Q: The target is the flagellar basal body rod protein FlgB from Lachnospiraceae.

Target sequence: MGDNKLDFFGNSISLSGRVLDYLWQKNGMIAANIANNDTPGYKSRYMTFEDVLKRNLEQVRGGRSSDIRKAIENTRGVIHTTEQESVRLDGNNVQIEAEYLEQARVQLQYEYQLKLLNSELSQLRMAIKG

Starting minibinder: DDDDDDDRELDKLEAQLRFLDFFNSPDFNRHMLEAAKAKARASNPENIPETIVRDFRDFADPAFRRFLRALQ

This is the structural model for those sequences.
């Protein structure tokens, strides 16, 4: 039972918030890769979240809403360093065109995740007024 | 709704995950690459994200609307 205020938001809203936090952090990491395209020796980093979240949610399949909420709240983005050999003489392995494509992907994901969150909040507001 | 809502809630969360995966799907990746090729004349790679985002709203909006209906 824990936190009564969470009963108004449900796990779908909690998931939306967690995904938005992840996308915000991922966008910052992509920006750092782009900013270091000229830094000798730099190894690009990337962040994953979706596979960890899917595994955590599968472990609570058939469980209670509180177990699902804990799985969502415990899921964090995982930072990875790209270890592929660089073709560049300076040791930098940033693929600048790929980073710009990832930036576009993250911007789209963020936009649609915000639309989903707003839809969920709007539905919640209507349920409270009803 | 009651205890049955836990199963429905997980189904909704899984649908939400499937839509998140849409942005990593082969279809989406193919459209990303096609949009990037169509913008190959751009002299500045910083322009690619903005133009791709604009082009992809038309592709993503119908999928998002279908997804929202599935959550209802």
């Amino acid at each position: 039972m824990g936190d009564n205020k969470l009963d108004f938001f449900g796990n779908s809203i909690s998931l939306s918030g967690r995904v938005l936090d992840y996308l915000w952090q991922k966008n910052g990491m992509i920006a750092a890769n782009i900013a270091n395209n000229d830094t000798p020796g730099y190894k690009s980093r990337y962040m994953t979240f979706e596979d960890v979240l899917k595994r955590n949610l599968e472990q609570v399949r058939g469980g209670r809403s509180s177990d699902i909420r804990k799985a969502i709240e415990n899921t964090r983005g995982v930072i990875h360093t790209t270890e592929q050999e660089s073709v560049r003489l300076d040791g930098n392995n940033v693929q600048i065109e790929a980073e710009y494509l990832e930036q576009a992907r993250v911007q789209l994901q963020y936009e649609y995740q915000l639309k989903l969150l707003n839809s969920e909040l709007s539905q919640l507001r209507m349920a409270i007024k009803g | 709704d009651d205890d049955d809502d836990d199963d429905r809630e997980l189904d909704k969360l899984e649908a939400q995950l499937r839509f998140l995966d849409f942005f990593n799907s082969p279809d989406f990746n193919r459209h990303m690459l096609e949009a990037a090729k169509a913008k190959a004349r751009a002299s500045n790679p910083e322009n690619i994200p903005e133009t791709i985002v604009r082009d992809f709203r038309d592709f993503a909006d119908p999928a998002f609307r279908r997804f929202l209906r599935a959550l209802q």

A: All structures and binding effects here are computed by a model, not measured.

Q: What does F28A do in the first round?

A: It is predicted to bind better and becomes the running best. Binder Phe28, in helix 2, lies against target Leu108, whereas alanine makes no lasting contact. Binder Met32 takes up Leu108, and Ala36 and Lys39 reach target Tyr100 and Gln103, while the binder's loop prolines let go. Removing the ring may let helix 2 settle closer.

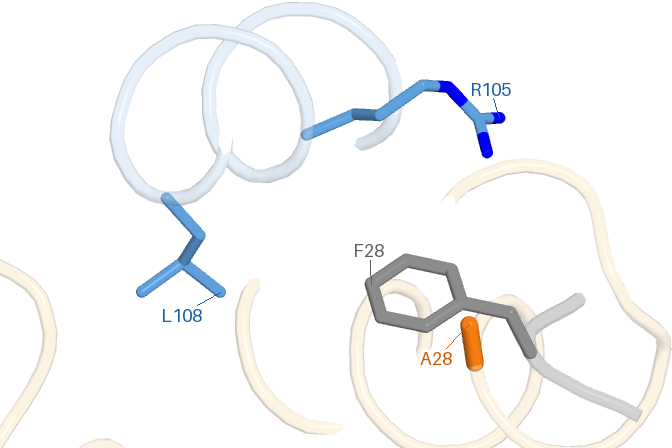
F28A near target Arg105 and Leu108, with the old side chain gray, the new one orange and target residues blue. Dashes in these pictures mark polar contacts in a single prediction; a bond that most other predictions lack is treated as absent in the text.

Q: With Ala28 kept, what about F23I?

A: Computed binding goes down sharply. Binder Phe23, in helix 1, touches target Leu108, Gln109 and Tyr112 and has a backbone hydrogen bond with Arg105. Isoleucine yields no reliable bound structure, perhaps because a branched chain cannot cover what the flat ring does.

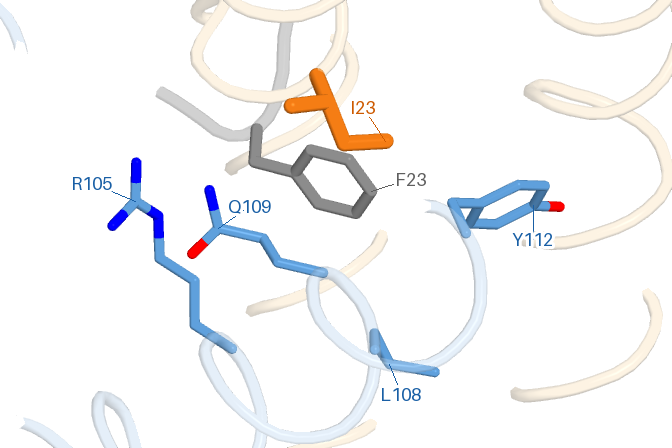
F23I with target Arg105, Leu108, Gln109 and Tyr112.

Q: And F64M?

A: It brings a large predicted loss. Binder Phe64, in helix 3, rests on target Tyr112, Lys115 and Leu116. Methionine misses Lys115, and some packing elsewhere disappears, suggesting that the ring's shape matters beyond being hydrophobic.

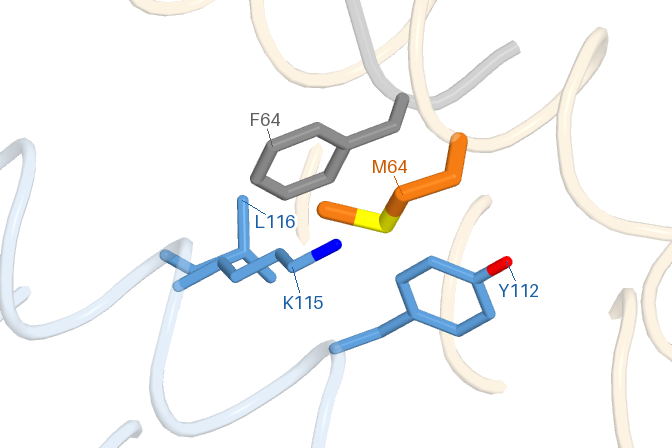
F64M with target Tyr112, Lys115 and Leu116.

Q: How does Q72Y fare?

A: It is much less likely to bind, by the model. The binder's terminal Gln72 only grazes target Gln123, yet the tyrosine variant cannot be placed with confidence. That faint contact does not explain the result.

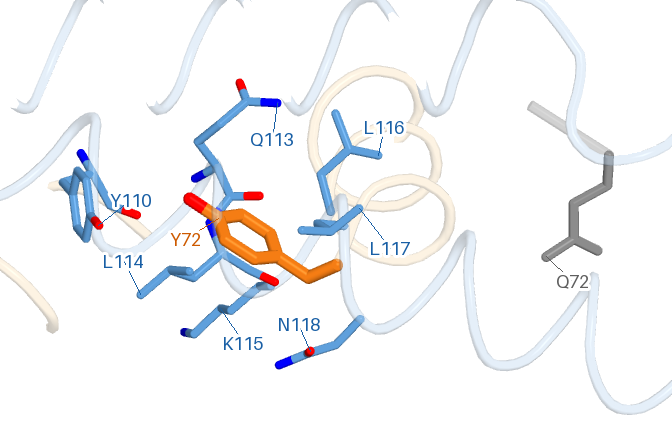
Q72Y laid onto the earlier pose, near target Tyr110 and Gln113 through Asn118.

Q: What happens with D61E?

A: The modelled interaction gets much weaker. Binder Asp61, in helix 3, hydrogen-bonds to target Tyr112. Glutamate keeps that bond and adds packing, but helix 2 loses contacts with target Tyr100, Gln103 and Leu108. The extra carbon may shift how the whole binder sits.

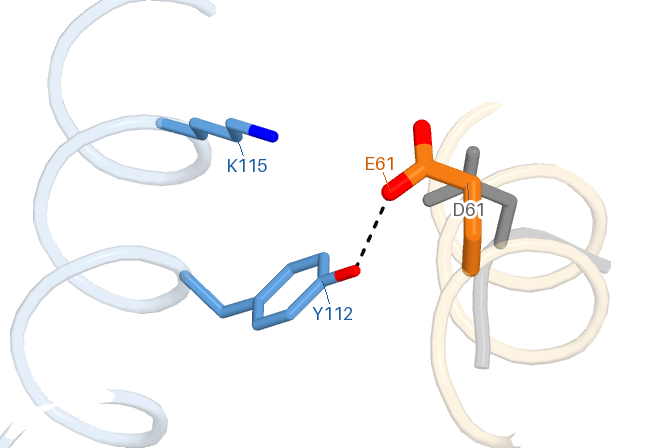
D61E with target Tyr112 and Lys115.

Q: What about L13A?

A: Computed binding goes up, and the mutation joins F28A in the running best. Binder Leu13, in helix 1, touches target Leu15 and Leu57, and alanine keeps only Leu57. However, binder Gln16 gains a hydrogen bond to the backbone of target Ser12, and binder Leu17 reaches target Glu50. Less bulk plausibly helps these neighbours fit.

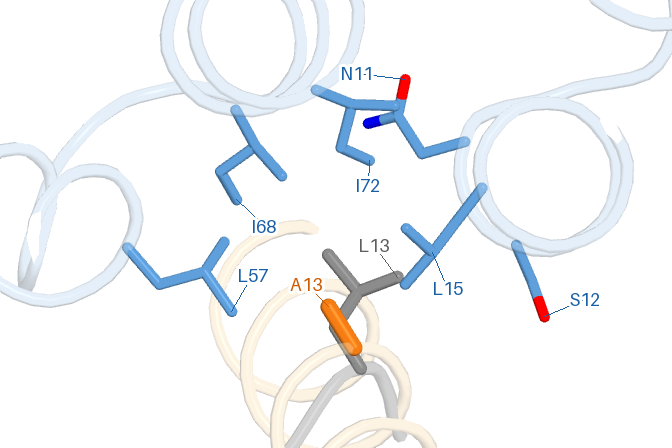
L13A with target residues including Ser12, Leu15 and Leu57.

Q: On F28A+L13A, what does P49I do?

A: It is predicted to bind worse. Binder Pro49, in a loop, has no persistent contact, while isoleucine reaches target Gln103 and Ala104. Meanwhile binder Met32 leaves target Leu101 and Leu108, so the new packing may cost more than it adds.

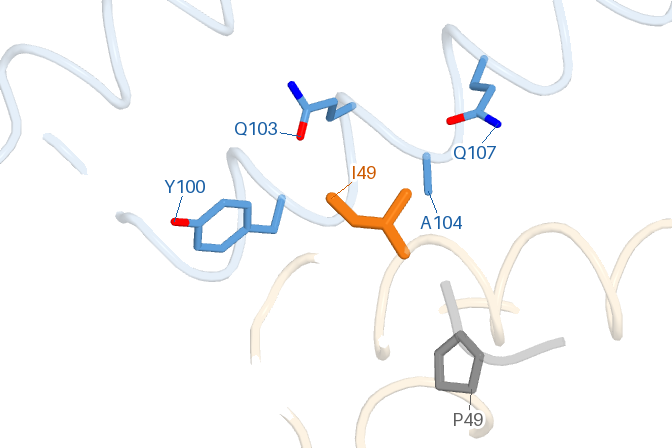
P49I near target Gln103 and Ala104, with the old binder laid onto the new pose.

Q: And F56L?

A: Computed binding is about the same, and the running best keeps Phe56. This helix 3 ring touches target Leu108 and Tyr112. Leucine holds only Leu108, but binder Arg57 and Asp61 add contacts with target Tyr112, which may compensate.

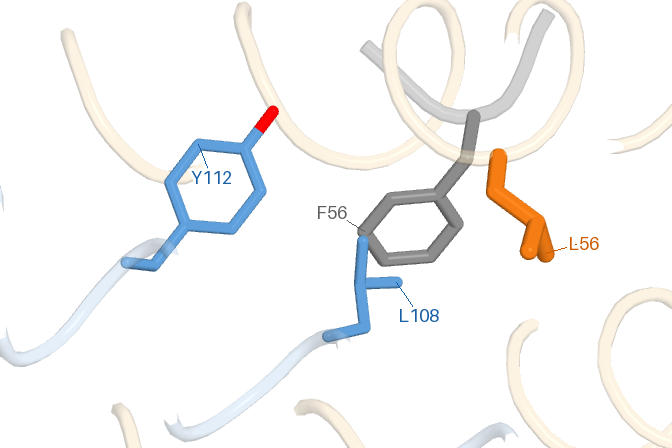
F56L with target Leu108 and Tyr112.

Q: How does the round with L17H go?

A: It gives a large predicted loss. Binder Leu17, in helix 1, nestles against target Glu50, Leu53 and Lys54, and histidine leaves no dependable pose. A polar ring probably suits this patch of leucine and side-chain carbons poorly.

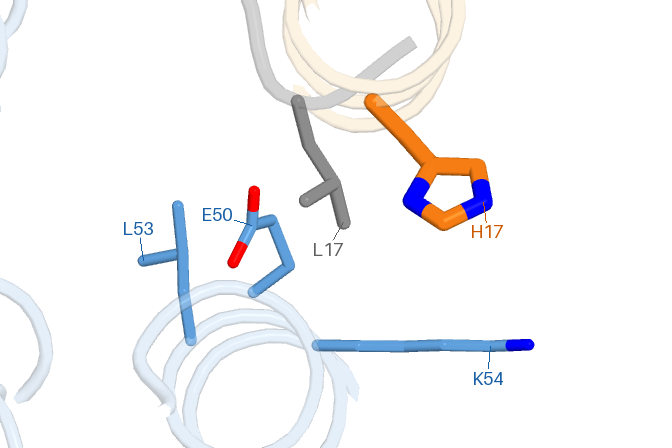
L17H laid onto the earlier pose, with target Glu50, Leu53 and Lys54.

Q: What does F64E do?

A: It is predicted to bind far worse. Glutamate retains none of binder Phe64's packing against target Tyr112, Lys115 and Leu116. Together with the methionine result, this suggests a need for a broad nonpolar ring, even beside a lysine.

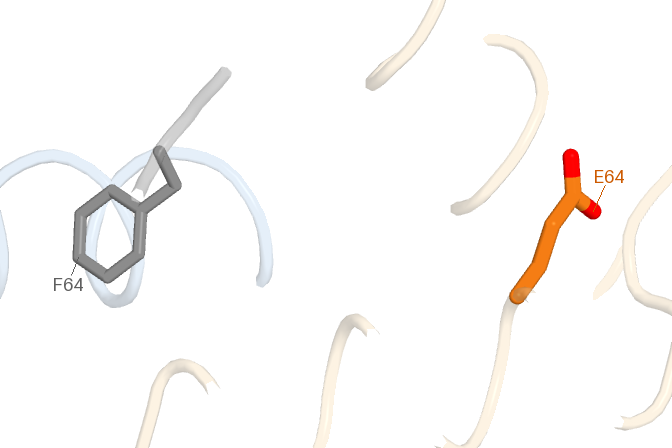
F64E, with the old binder laid onto the new pose.

Q: And A40F?

A: Computed binding falls steeply. Binder Ala40, in helix 2, sits against target Tyr100, and with phenylalanine the model finds no convincing arrangement. There may be no room for a ring.

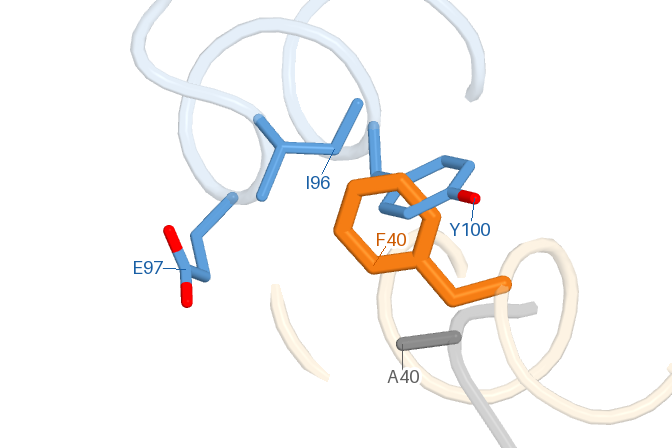
A40F laid onto the earlier pose, with target Ile96, Glu97 and Tyr100.

Q: What comes of I48V?

A: The modelled interaction gets weaker. Binder Ile48 extends from the loop to target Ala104 and Leu108. Valine, one carbon smaller, makes no steady contact and seems too short to reach them.

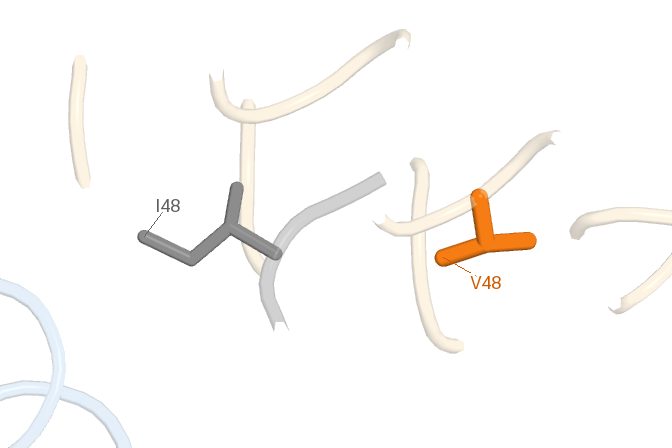
I48V, with the old binder laid onto the new pose.

Q: How about R57K?

A: By the model, it is far less likely to bind. Binder Arg57, in helix 3, forms a salt bridge with target Glu111, despite the like charge of nearby Lys115. Lysine loses the bridge and merely brushes target Tyr112. Arginine's reach and forked tip apparently matter beyond its charge.

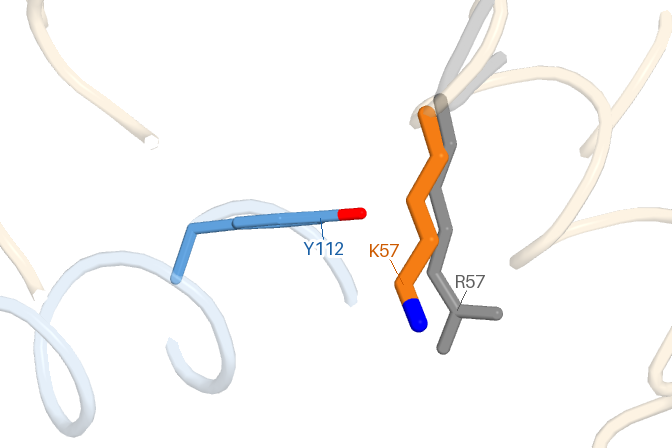
R57K near target Tyr112, with the old binder laid onto the new pose.

Q: What does F56Y change?

A: It brings a predicted loss. Like binder Phe56, tyrosine touches target Leu108 and Tyr112, but binder Ile48 loses its hold on Leu108. The added hydroxyl may disturb this nonpolar cluster.

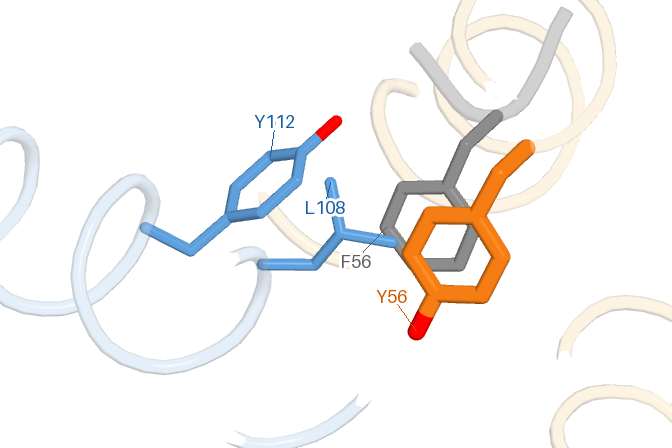
F56Y with target Leu108 and Tyr112.

Q: And L20R?

A: The modelled interaction becomes far weaker. Binder Leu20, in helix 1, fits against target Val19, Phe49 and Glu50, with a backbone hydrogen bond to Gln109. Arginine gives no trustworthy pose, probably because it puts a long, charged chain into a mostly greasy site.

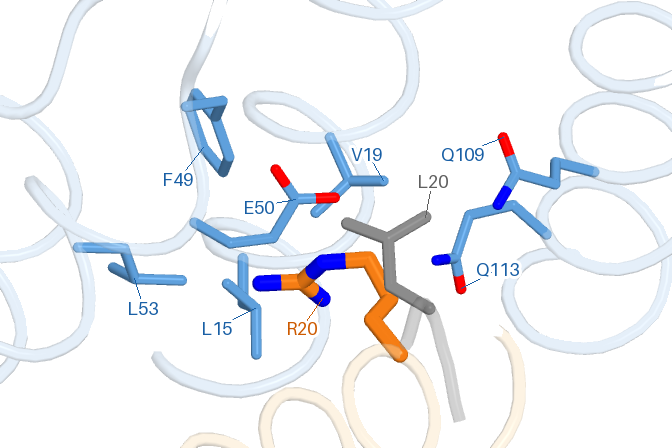
L20R with target residues including Val19, Phe49, Glu50 and Gln109.

Q: What happens with F56Q?

A: It is predicted to bind much worse. Where binder Phe56 covers target Leu108 and Tyr112, glutamine leaves the complex without a reliable structure. With leucine tolerated and tyrosine disfavored, nonpolar character seems more important here than aromaticity.

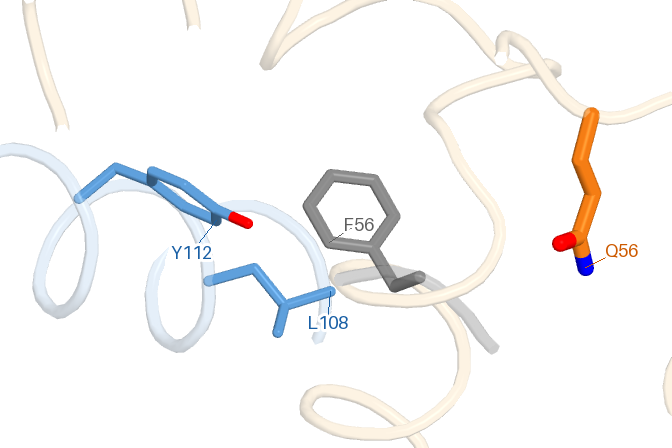
F56Q laid onto the earlier pose, with target Leu108 and Tyr112.

Q: What about F67M?

A: It gives a predicted gain and enters the running best. Binder Phe67, in helix 3, leans on target Leu116, and so does methionine. Elsewhere, binder Asp21 no longer sits close to the like charge of target Glu50, but hydrogen bonds to target Ser12 and Arg105 are lost. A flexible chain may fit more easily, though the contacts do not clearly explain the gain.

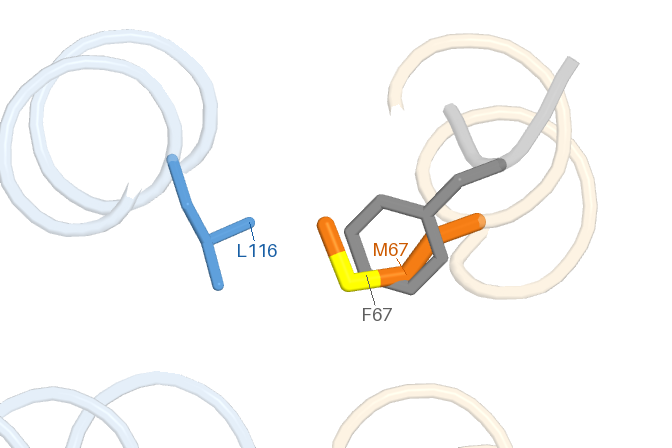
F67M with target Leu116.

Q: Which design is best overall?

A: F28A+L13A+F67M, which is predicted to bind far better than the start.

Final sequence: DDDDDDDRELDKAEAQLRFLDFFNSPDANRHMLEAAKAKARASNPENIPETIVRDFRDFADPAFRRMLRALQ

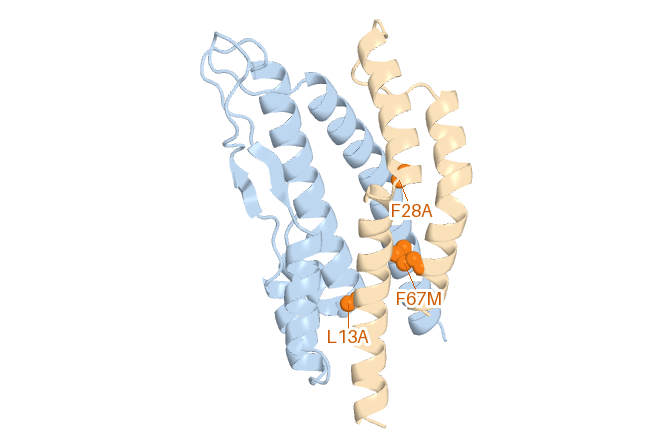
The final complex, with the target pale blue, the binder pale orange and the side chains of F28A+L13A+F67M as orange spheres.

Q: So what does this target want from a binder?

A: The predictions favor nonpolar cover of two target surfaces. Binder Leu17 and Leu20 occupy the one around target Val19, Phe49 and Leu53. The other, along target Leu108, Tyr112 and Leu116, favors phenylalanine at binder positions 23 and 64, isoleucine at 48, phenylalanine or leucine at 56, and methionine at 67. Beside it, binder Arg57 pairs with target Glu111, and binder Asp61 bonds to target Tyr112 and Lys115.

They also favor alanine over the larger residues tried at binder positions 13, 28 and 40. They argue against polar or charged groups in the nonpolar patches, isoleucine at 49, tyrosine at 72, and even charge-preserving swaps at 57 and 61.